The target was phosphoribosyl-dephospho-CoA transferase from Bacillales, or possibly one domain of it. Its site combined a largely nonpolar stretch of strand and loop with a set of charged side chains, many of them arginines.

Target sequence: MEIRTHDIIRVDDISKLVCLTEVPEWVTGELTDKPFVVVRRAAGLEGRVPVGIRGETRNQRFGCFLPEEECSIVISPEQLTKEKPWKQTDRRLSIVAIEVLDRVDELMTSEEMIWGPTGSVGFELASGLDTAHAGSDLDLVIRSDQPLPMDKAKRLVQELSQFPVHIDVQLETGKGACSLAEYSRGQDSLLLKTVNGPMLVKDPWSEH

The starting design, a helical minibinder of 65 residues: MTEKEKIIQFIAKKFLEDFLEEKKSFTPEELEENFEERAEEKKEVYEFYGVEFTKEVFRFVLKLL

Predicted structure:
């Protein structure tokens, strides 16, 4: 099973986390209540997956590692799109970012995109815990191992801009991730985020 | 020029282009506040380069004015 950035992993035994820095007390509390971590865009550590834990504030972020043998329950953004758990929750009645997922799904299906929710919405859908709030943005990933046609990128950005919530899309290329909005502008340089850090590229599907 | 320096200039130039396209007049406080909001959107990049990176990028924004 391939584990990729944005995947959510249920942690059955918190003591198995490998942390290179002192673990803040809030991290232990969060994992007791919400035993899920998110795979980070970072280099792994010899048989260990880089993961992150988020607290209740944007400043509460902690990175550590989870041994591959502890990654038994892995939920990808694409799996969330396949199962559509947002159809089974009353949360969509009060959280706009969840409410719009049916319409986002229609758009992405019509454009034949491989996509899924990430961020606080993706976390809630994977964990069943109430982590999104009324003001949450909707964070999405689109995976495209082949170059995305520019006319399709522009069309997606235009359609997504019409929703009553801010939608942020990361375009995952296999080499890294870039903003779909930035890609759609068609400029000579593009900021690509990789496991080895950010870089400026002309083509996010090439090594340069 | 280093890759970090290229990224600083890239971020600063794009920020200023977008900011000036939207704002015809502004205070220094409005510029800085908007910059901080945009930096949050790119926090993965900022965290990679460390605590001084935000200041380095904003310094270059001011240089471009």
């Amino acid at each position: 099973m391939e584990i990729r950035t944005h995947d959510i992993i249920r942690v059955d035994d918190i003591s198995k986390l490998v942390c290179l820095t002192e673990v803040p007390e809030w991290v232990t509390g969060e994992l007791t209540d919400k035993p899920f971590v998110v795979v980070r865009r970072a280099a792994g550590l010899e048989g260990r997956v880089p993961v992150g834990i988020r607290g209740e504030t944007r400043n509460q972020r902690f990175g550590c590692f989870l041994p591959e043998e502890e990654c038994s329950i892995v939920i990808s953004p694409e799996q969330l799109t396949k199962e559509k758990p947002w159809k089974q929750t009353d949360r969509r009645l009060s959280i706009v970012a969840i409410e719009v997922l049916d319409r986002v799904d229609e758009l992405m299906t019509s454009e034949e995109m491989i996509w899924g929710p990430t961020g606080s919405v993706g976390f809630e859908l994977a964990s069943g815990l109430d982590t999104a709030h009324a003001g949450s943005d909707l964070d999405l990933v689109i995976r495209s191992d082949q170059p995305l046609p520019m006319d399709k990128a522009k069309r997606l950005v235009q359609e997504l801009s019409q929703f009553p919530v801010h939608i942020d899309v990361q375009l995952e290329t296999g080499k890294g991730a870039c903003s779909l909005a930035e890609y759609s502008r068609g400029q000579d340089s593009l900021l690509l985020k990789t496991v080895n850090g950010p870089m400026l590229v002309k083509d996010p599907w090439s090594e340069h | 020029m280093t890759e970090k320096e290229k990224i600083i200039q890239f971020i600063a130039k794009k920020f200023l282009e977008d900011f000036l396209e939207e704002k015809k007049s502004f205070t220094p406080e409005e510029l800085e506040e908007n910059f901080e909001e945009r930096a949050e959107e790119k926090k993965e990049v900022y965290e990679f380069y460390g605590v001084e990176f935000t200041k380095e990028v904003f310094r270059f924004v001011l240089k471009l004015l």

Nothing was measured at the bench; every structure and outcome here came from computational prediction.

On the binder's first helix, Ile7 and Phe10 lay against target Leu200 and its neighbours, while Glu3, Lys14 and Asp18 made polar contacts. On the second, Val45, Phe48 and Tyr49 gathered around target Pro198, and Glu44 paired with target Arg41 and Lys193. Each variant was made from the best design so far, called the baseline.

The variant with I7P and E40K was predicted to bind far more weakly than the baseline. Binder Ile7 had rested against target Leu191, Pro198 and Leu200, whereas Glu40 only grazed target Arg58. The variant could not be placed reliably. Proline may have disrupted the first helix, and lysine may have been repelled by the arginine. Neither change was kept.

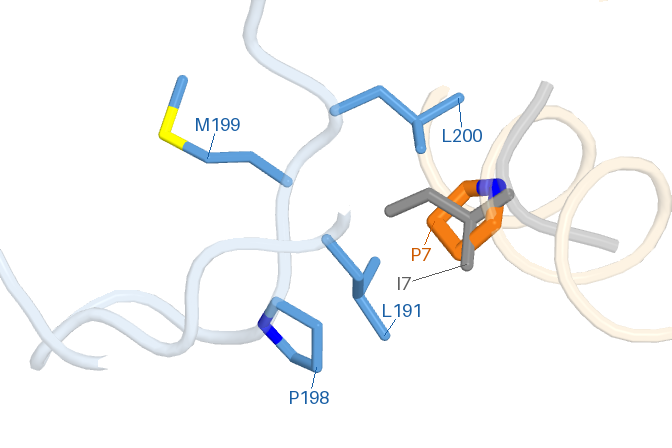
I7P beside target Leu191, Pro198, Met199 and Leu200, with the old side chain gray, the new one orange and target residues blue. Here and below, any dashes link polar atoms that lie close in one sampled model; the text follows the consensus of the predictions, so the two can differ.

Carrying F10R and D18W, the design was probably a much weaker binder, according to the model, and was set aside. Binder Phe10 had touched target Ser189 and Leu200, and Asp18 had formed a salt bridge with target Arg185. The new contacts were uncertain, but placing a charge beside a leucine and removing an arginine's acidic partner were both plausible costs.

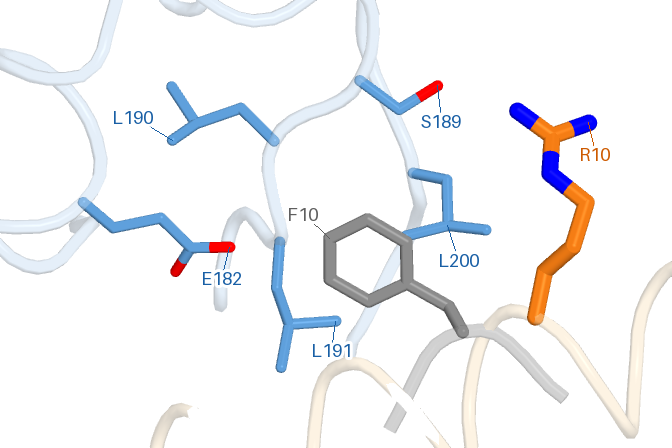
F10R overlaid on the earlier pose, near target Ser189, Leu191 and Leu200.

With I7W and F48T, the predicted interface was far worse, so the baseline stood. No dependable binding arrangement emerged. Tryptophan may have been too bulky for the space binder Ile7 filled, while threonine offered much less surface than the Phe48 ring had laid across target Asn196, Gly197 and Pro198.

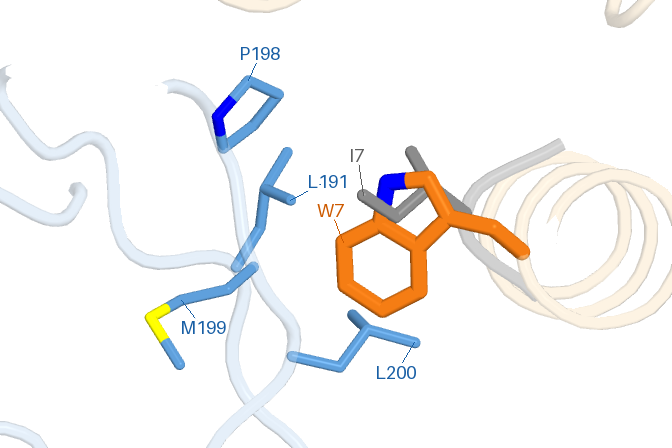
I7W overlaid on the earlier pose, near target Leu191, Pro198 and Leu200.

For F10V with F48Y, the prediction pointed to a large loss of affinity, and the pair was dropped. The binder's position was left unresolved. Valine might have fallen short of target Ser189 and Leu200, and tyrosine added a hydroxyl to the ring beside target Asn196. Their separate effects could not be told apart.

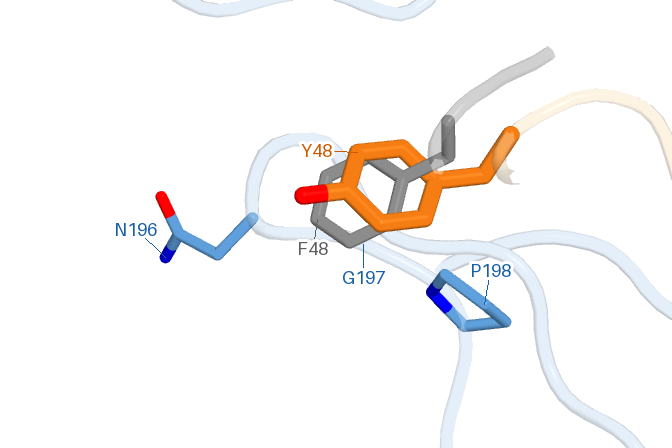
F48Y overlaid on the earlier pose, near target Asn196, Gly197 and Pro198.

In the model, I7F with F48I appeared to compromise binding severely, and neither was retained. Both binder positions stayed hydrophobic, yet no convincing complex formed. Exchanging a branched side chain and a ring on either side of target Pro198 preserved the composition, which suggested that shape mattered as well as hydrophobicity.

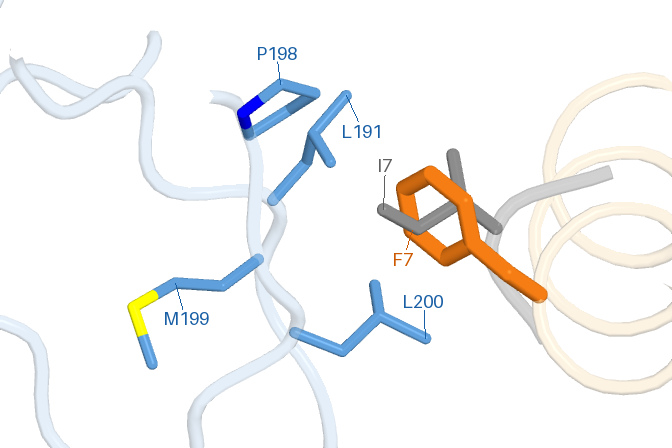
I7F overlaid on the earlier pose, near target Leu191, Pro198 and Leu200.

Following F10W and K14R, predicted affinity increased over the baseline. Binder Trp10 kept the contact with target Leu200, reached Glu182 and Leu191, and hydrogen-bonded to Ser189. Binder Arg14 preserved the lysine's hydrogen bond to target Gln187 and added a salt bridge to Glu182, although it lay against the like-charged Arg185. Elsewhere, binder Glu40 gained a salt bridge to target Arg61. The larger side chains, both hydrogen-bond donors, may have suited this partly polar patch. Both changes entered the baseline.

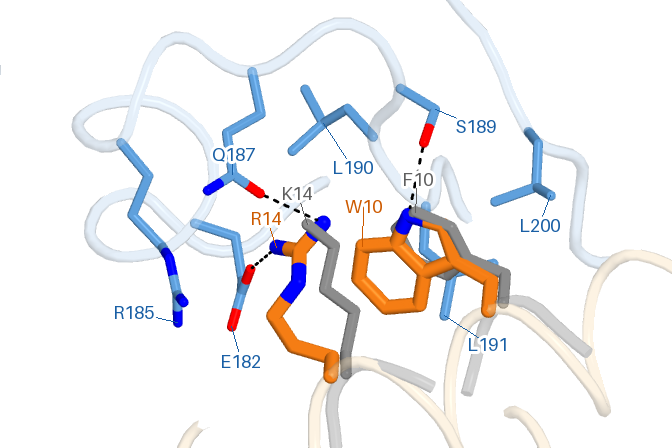
F10W and K14R among target Glu182, Arg185, Gln187, Ser189, Leu191 and Leu200.

The variant with R14Q and E44P was expected to bind much more weakly than this new baseline and was discarded. Its placement was unreliable, leaving only the old contacts as a guide. Glutamine lacked the charge that paired binder Arg14 with target Glu182. Proline removed the acid facing target Arg41 and Lys193, and may also have distorted the second helix.

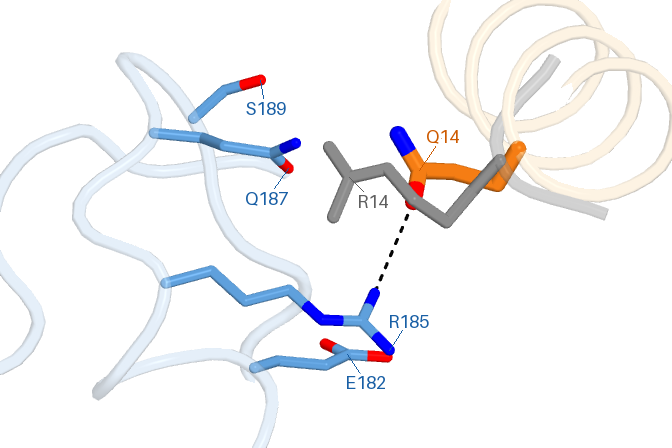
R14Q beside target Glu182, Arg185, Gln187 and Ser189.

Carrying W10H and F48Y, the design was predicted to be a far weaker binder, and the baseline held. Histidine offered less surface than binder Trp10 had presented to target Leu191 and Leu200, while tyrosine made the ring beside target Pro198 more polar. With no trustworthy structure for the complex, the contacts could not explain so large a drop.

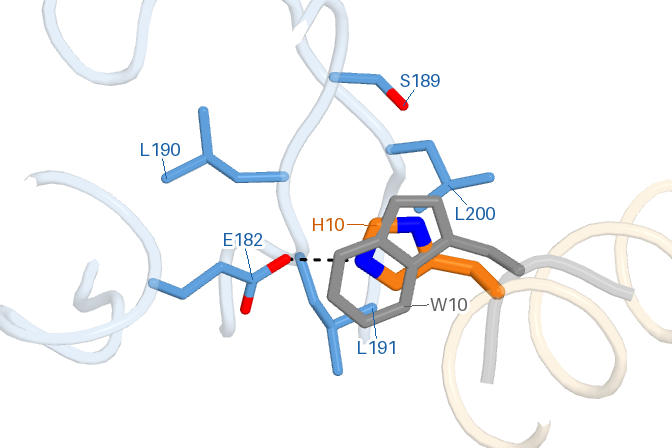
W10H beside target Glu182, Ser189, Leu191 and Leu200.

The computed interface for R14L with E44D was far poorer than the baseline's, and both changes were left behind. The model found no clear way to seat the binder. Leucine could not reproduce the polar bonds from binder Arg14 to target Glu182 and Gln187. Aspartate kept the charge of binder Glu44 but, being a methylene shorter, may have struggled to reach target Arg41 and Lys193.

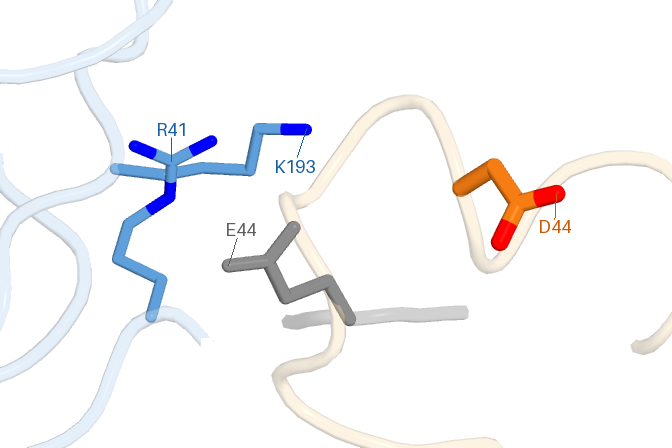
E44D overlaid on the earlier pose, near target Arg41 and Lys193.

For E3I with E40W, the model signalled a steep affinity loss, so the baseline was unchanged. Binder Glu3 had touched target Met199 and hydrogen-bonded to the backbone of Leu200, while binder Glu40 had paired with target Arg61. Where the variant sat was uncertain. Its hydrophobic replacements may have been poorly suited to those polar partners.

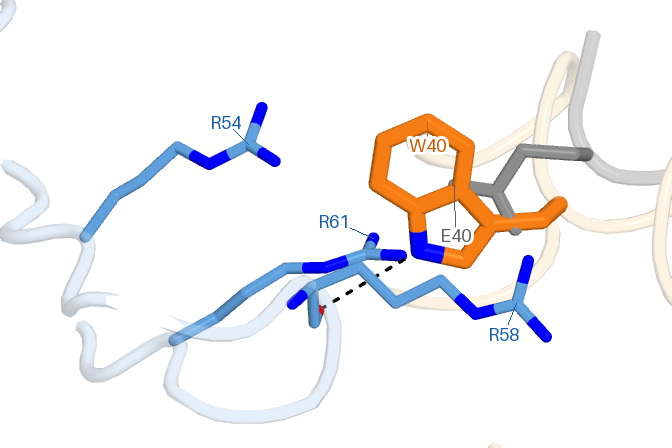
E40W beside target Arg54, Arg58 and Arg61.

R14Q with E44K appeared, in the prediction, to weaken binding greatly and was not adopted. No credible pose was obtained. Binder position 14 again lost its charge, and position 44 now presented a cation where target Arg41 and Lys193 had met an anion. Repulsion was a likely contributor, though it was not tested alone.

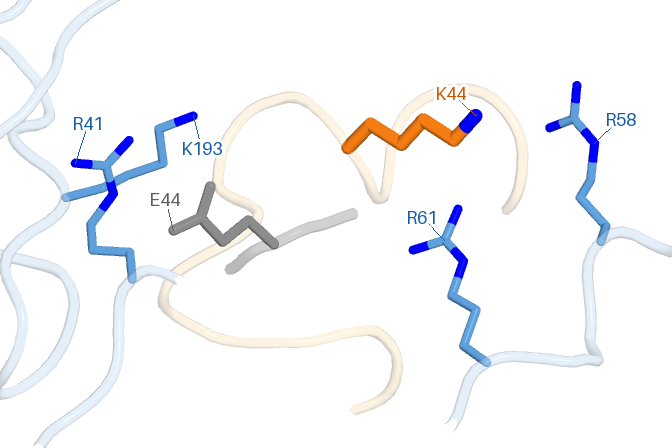
E44K overlaid on the earlier pose, near target Arg41, Arg58, Arg61 and Lys193.

After K6E and K43E, predicted affinity stayed about level with the baseline. Binder position 6 only brushed target Leu200 with either side chain. Binder Lys43 had sat near the like charges of target Arg54 and Arg61, and Glu43 formed salt bridges with them. Binder Ile11 also gained contact with target Leu191, and Glu41 a hydrogen bond to target His166. However, binder Glu40 lost its bridge to target Arg61, and Glu3 its bond to the target backbone. Gains and losses may have cancelled, and the changes were not carried forward.

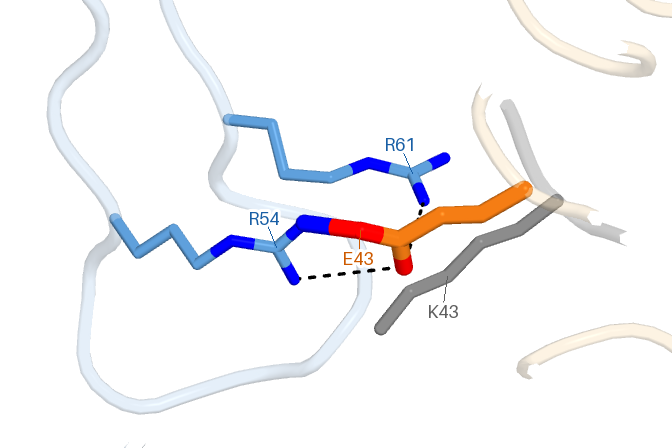
K43E beside target Arg54 and Arg61.

The variant with W10H and K43Y was predicted to bind more strongly, and it became the baseline. Binder His10 hydrogen-bonded to target Glu182 and nestled against Ser189, Leu190 and Leu200. Target Leu191, previously touched by the tryptophan, now met binder Ile11. Binder Tyr43 still lay against target Arg61, but without the lysine's positive charge. Binder Glu41 gained a hydrogen bond to target His166 while approaching the like-charged Asp137. Binder Glu3 lost contact with target Met199, and Glu47 its salt bridge to target Arg61.

Histidine had fared badly alongside F48Y, so its effect seemed to depend on the accompanying change. Relief of repulsion at position 43 may have helped, although the K43E variant had also relieved it without a net gain.

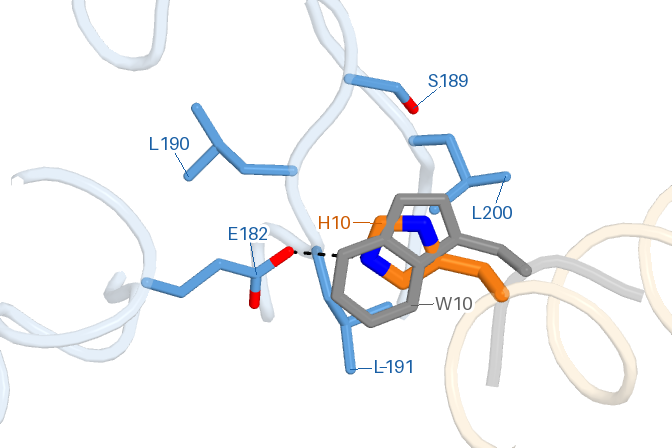
W10H among target Glu182, Ser189, Leu190, Leu191 and Leu200.

Carrying F48Y and T54E, the design was probably a stronger binder, by the model's estimate, and both changes were kept. Binder Tyr48 retained the ring's contacts with target Asn196, Gly197 and Pro198 and added a hydrogen bond to the Asn196 backbone. On the binder's third helix, Thr54 had made no consistent contact, whereas Glu54 formed a salt bridge with target Arg58. Binder Arg38 also paired with target Asp137 and leaned on His166. His10 and Tyr48, earlier a poor combination, were thus accommodated once Tyr43 and Glu54 were present, perhaps because those residues helped anchor the binder.

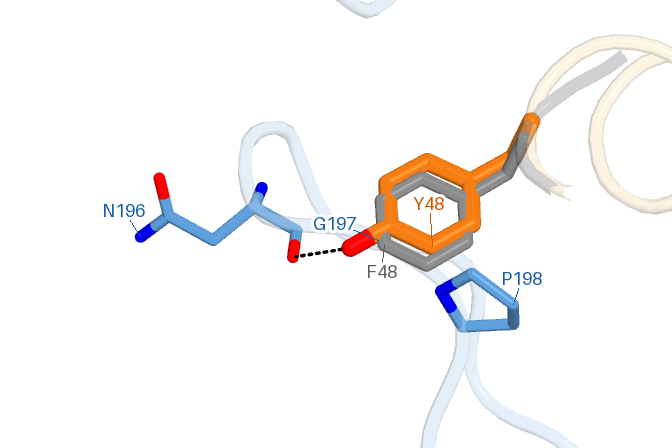
F48Y beside target Asn196, Gly197 and Pro198.

With Y49E and E54M, the modelled interface was much worse than the baseline's, and neither change was taken up. The binder had no well-defined position. Glutamate put a charge where binder Tyr49 had covered target Pro198, and methionine could not maintain the salt bridge to target Arg58. Either loss could have contributed.

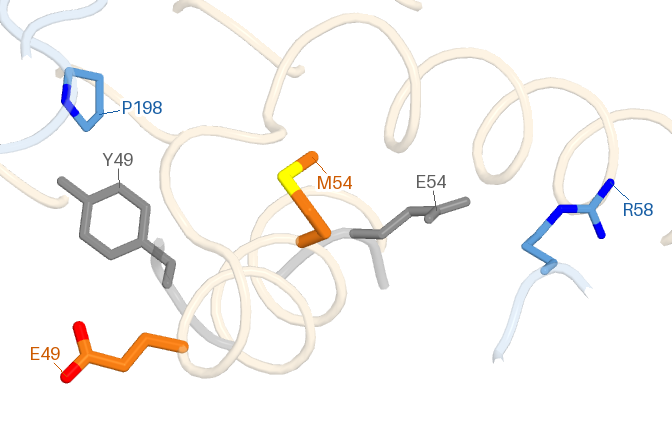
Y49E and E54M with target Pro198 and Arg58.

The best design overall therefore carried F10H, K14R, K43Y, F48Y and T54E relative to the start. It was predicted to bind far better than the starting design, and its interface was modelled with confidence.

Final sequence: MTEKEKIIQHIAKRFLEDFLEEKKSFTPEELEENFEERAEEKYEVYEYYGVEFEKEVFRFVLKLL

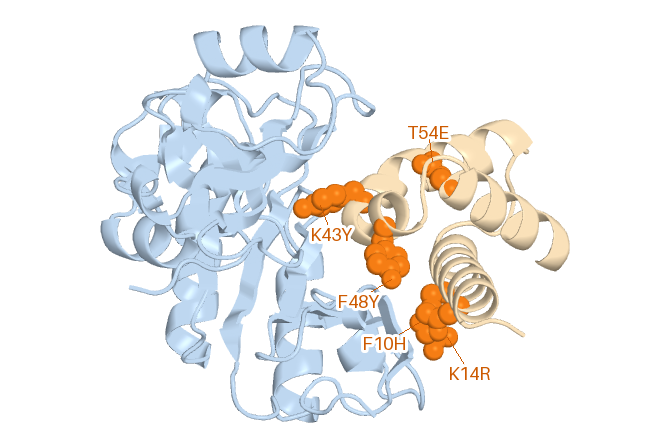
The whole final complex, with the target pale blue, the binder pale orange and side chains that differ from the start as orange spheres.

Taken together, the predictions favored a closely fitted nonpolar centre, with binder Ile7, Ile11, Val45, Tyr48 and Tyr49 over the patch formed by target Leu191, Pro198 and Leu200. Beside it, they favored a hydrogen-bonding ring at binder position 10 and arginine at 14, both engaging target Glu182 and Ser189. Position 48 was aromatic in every baseline, though tyrosine there, like histidine at 10, depended on context.

Around that centre, the predictions favored binder acids facing the target's basic residues: Asp18 and Glu21 at Arg185, Glu40 at Arg54 and Arg61, Glu44 at Arg41 and Lys193, Glu47 at Arg40, and Glu54 at Arg58. Binder Tyr43 supplied a neutral ring against target Arg61, and binder Arg38 complemented target Asp137. Added salt bridges did not always bring a predicted gain.

The predictions disfavored variants with proline in the contacting helices, large rings at binder position 7, nonaromatic residues at 10, 48 or 49, a neutral residue at 14, or replacements for the acids at 18, 40, 44 or 54. Because every variant paired its changes, these cautions applied most firmly to the combinations tried.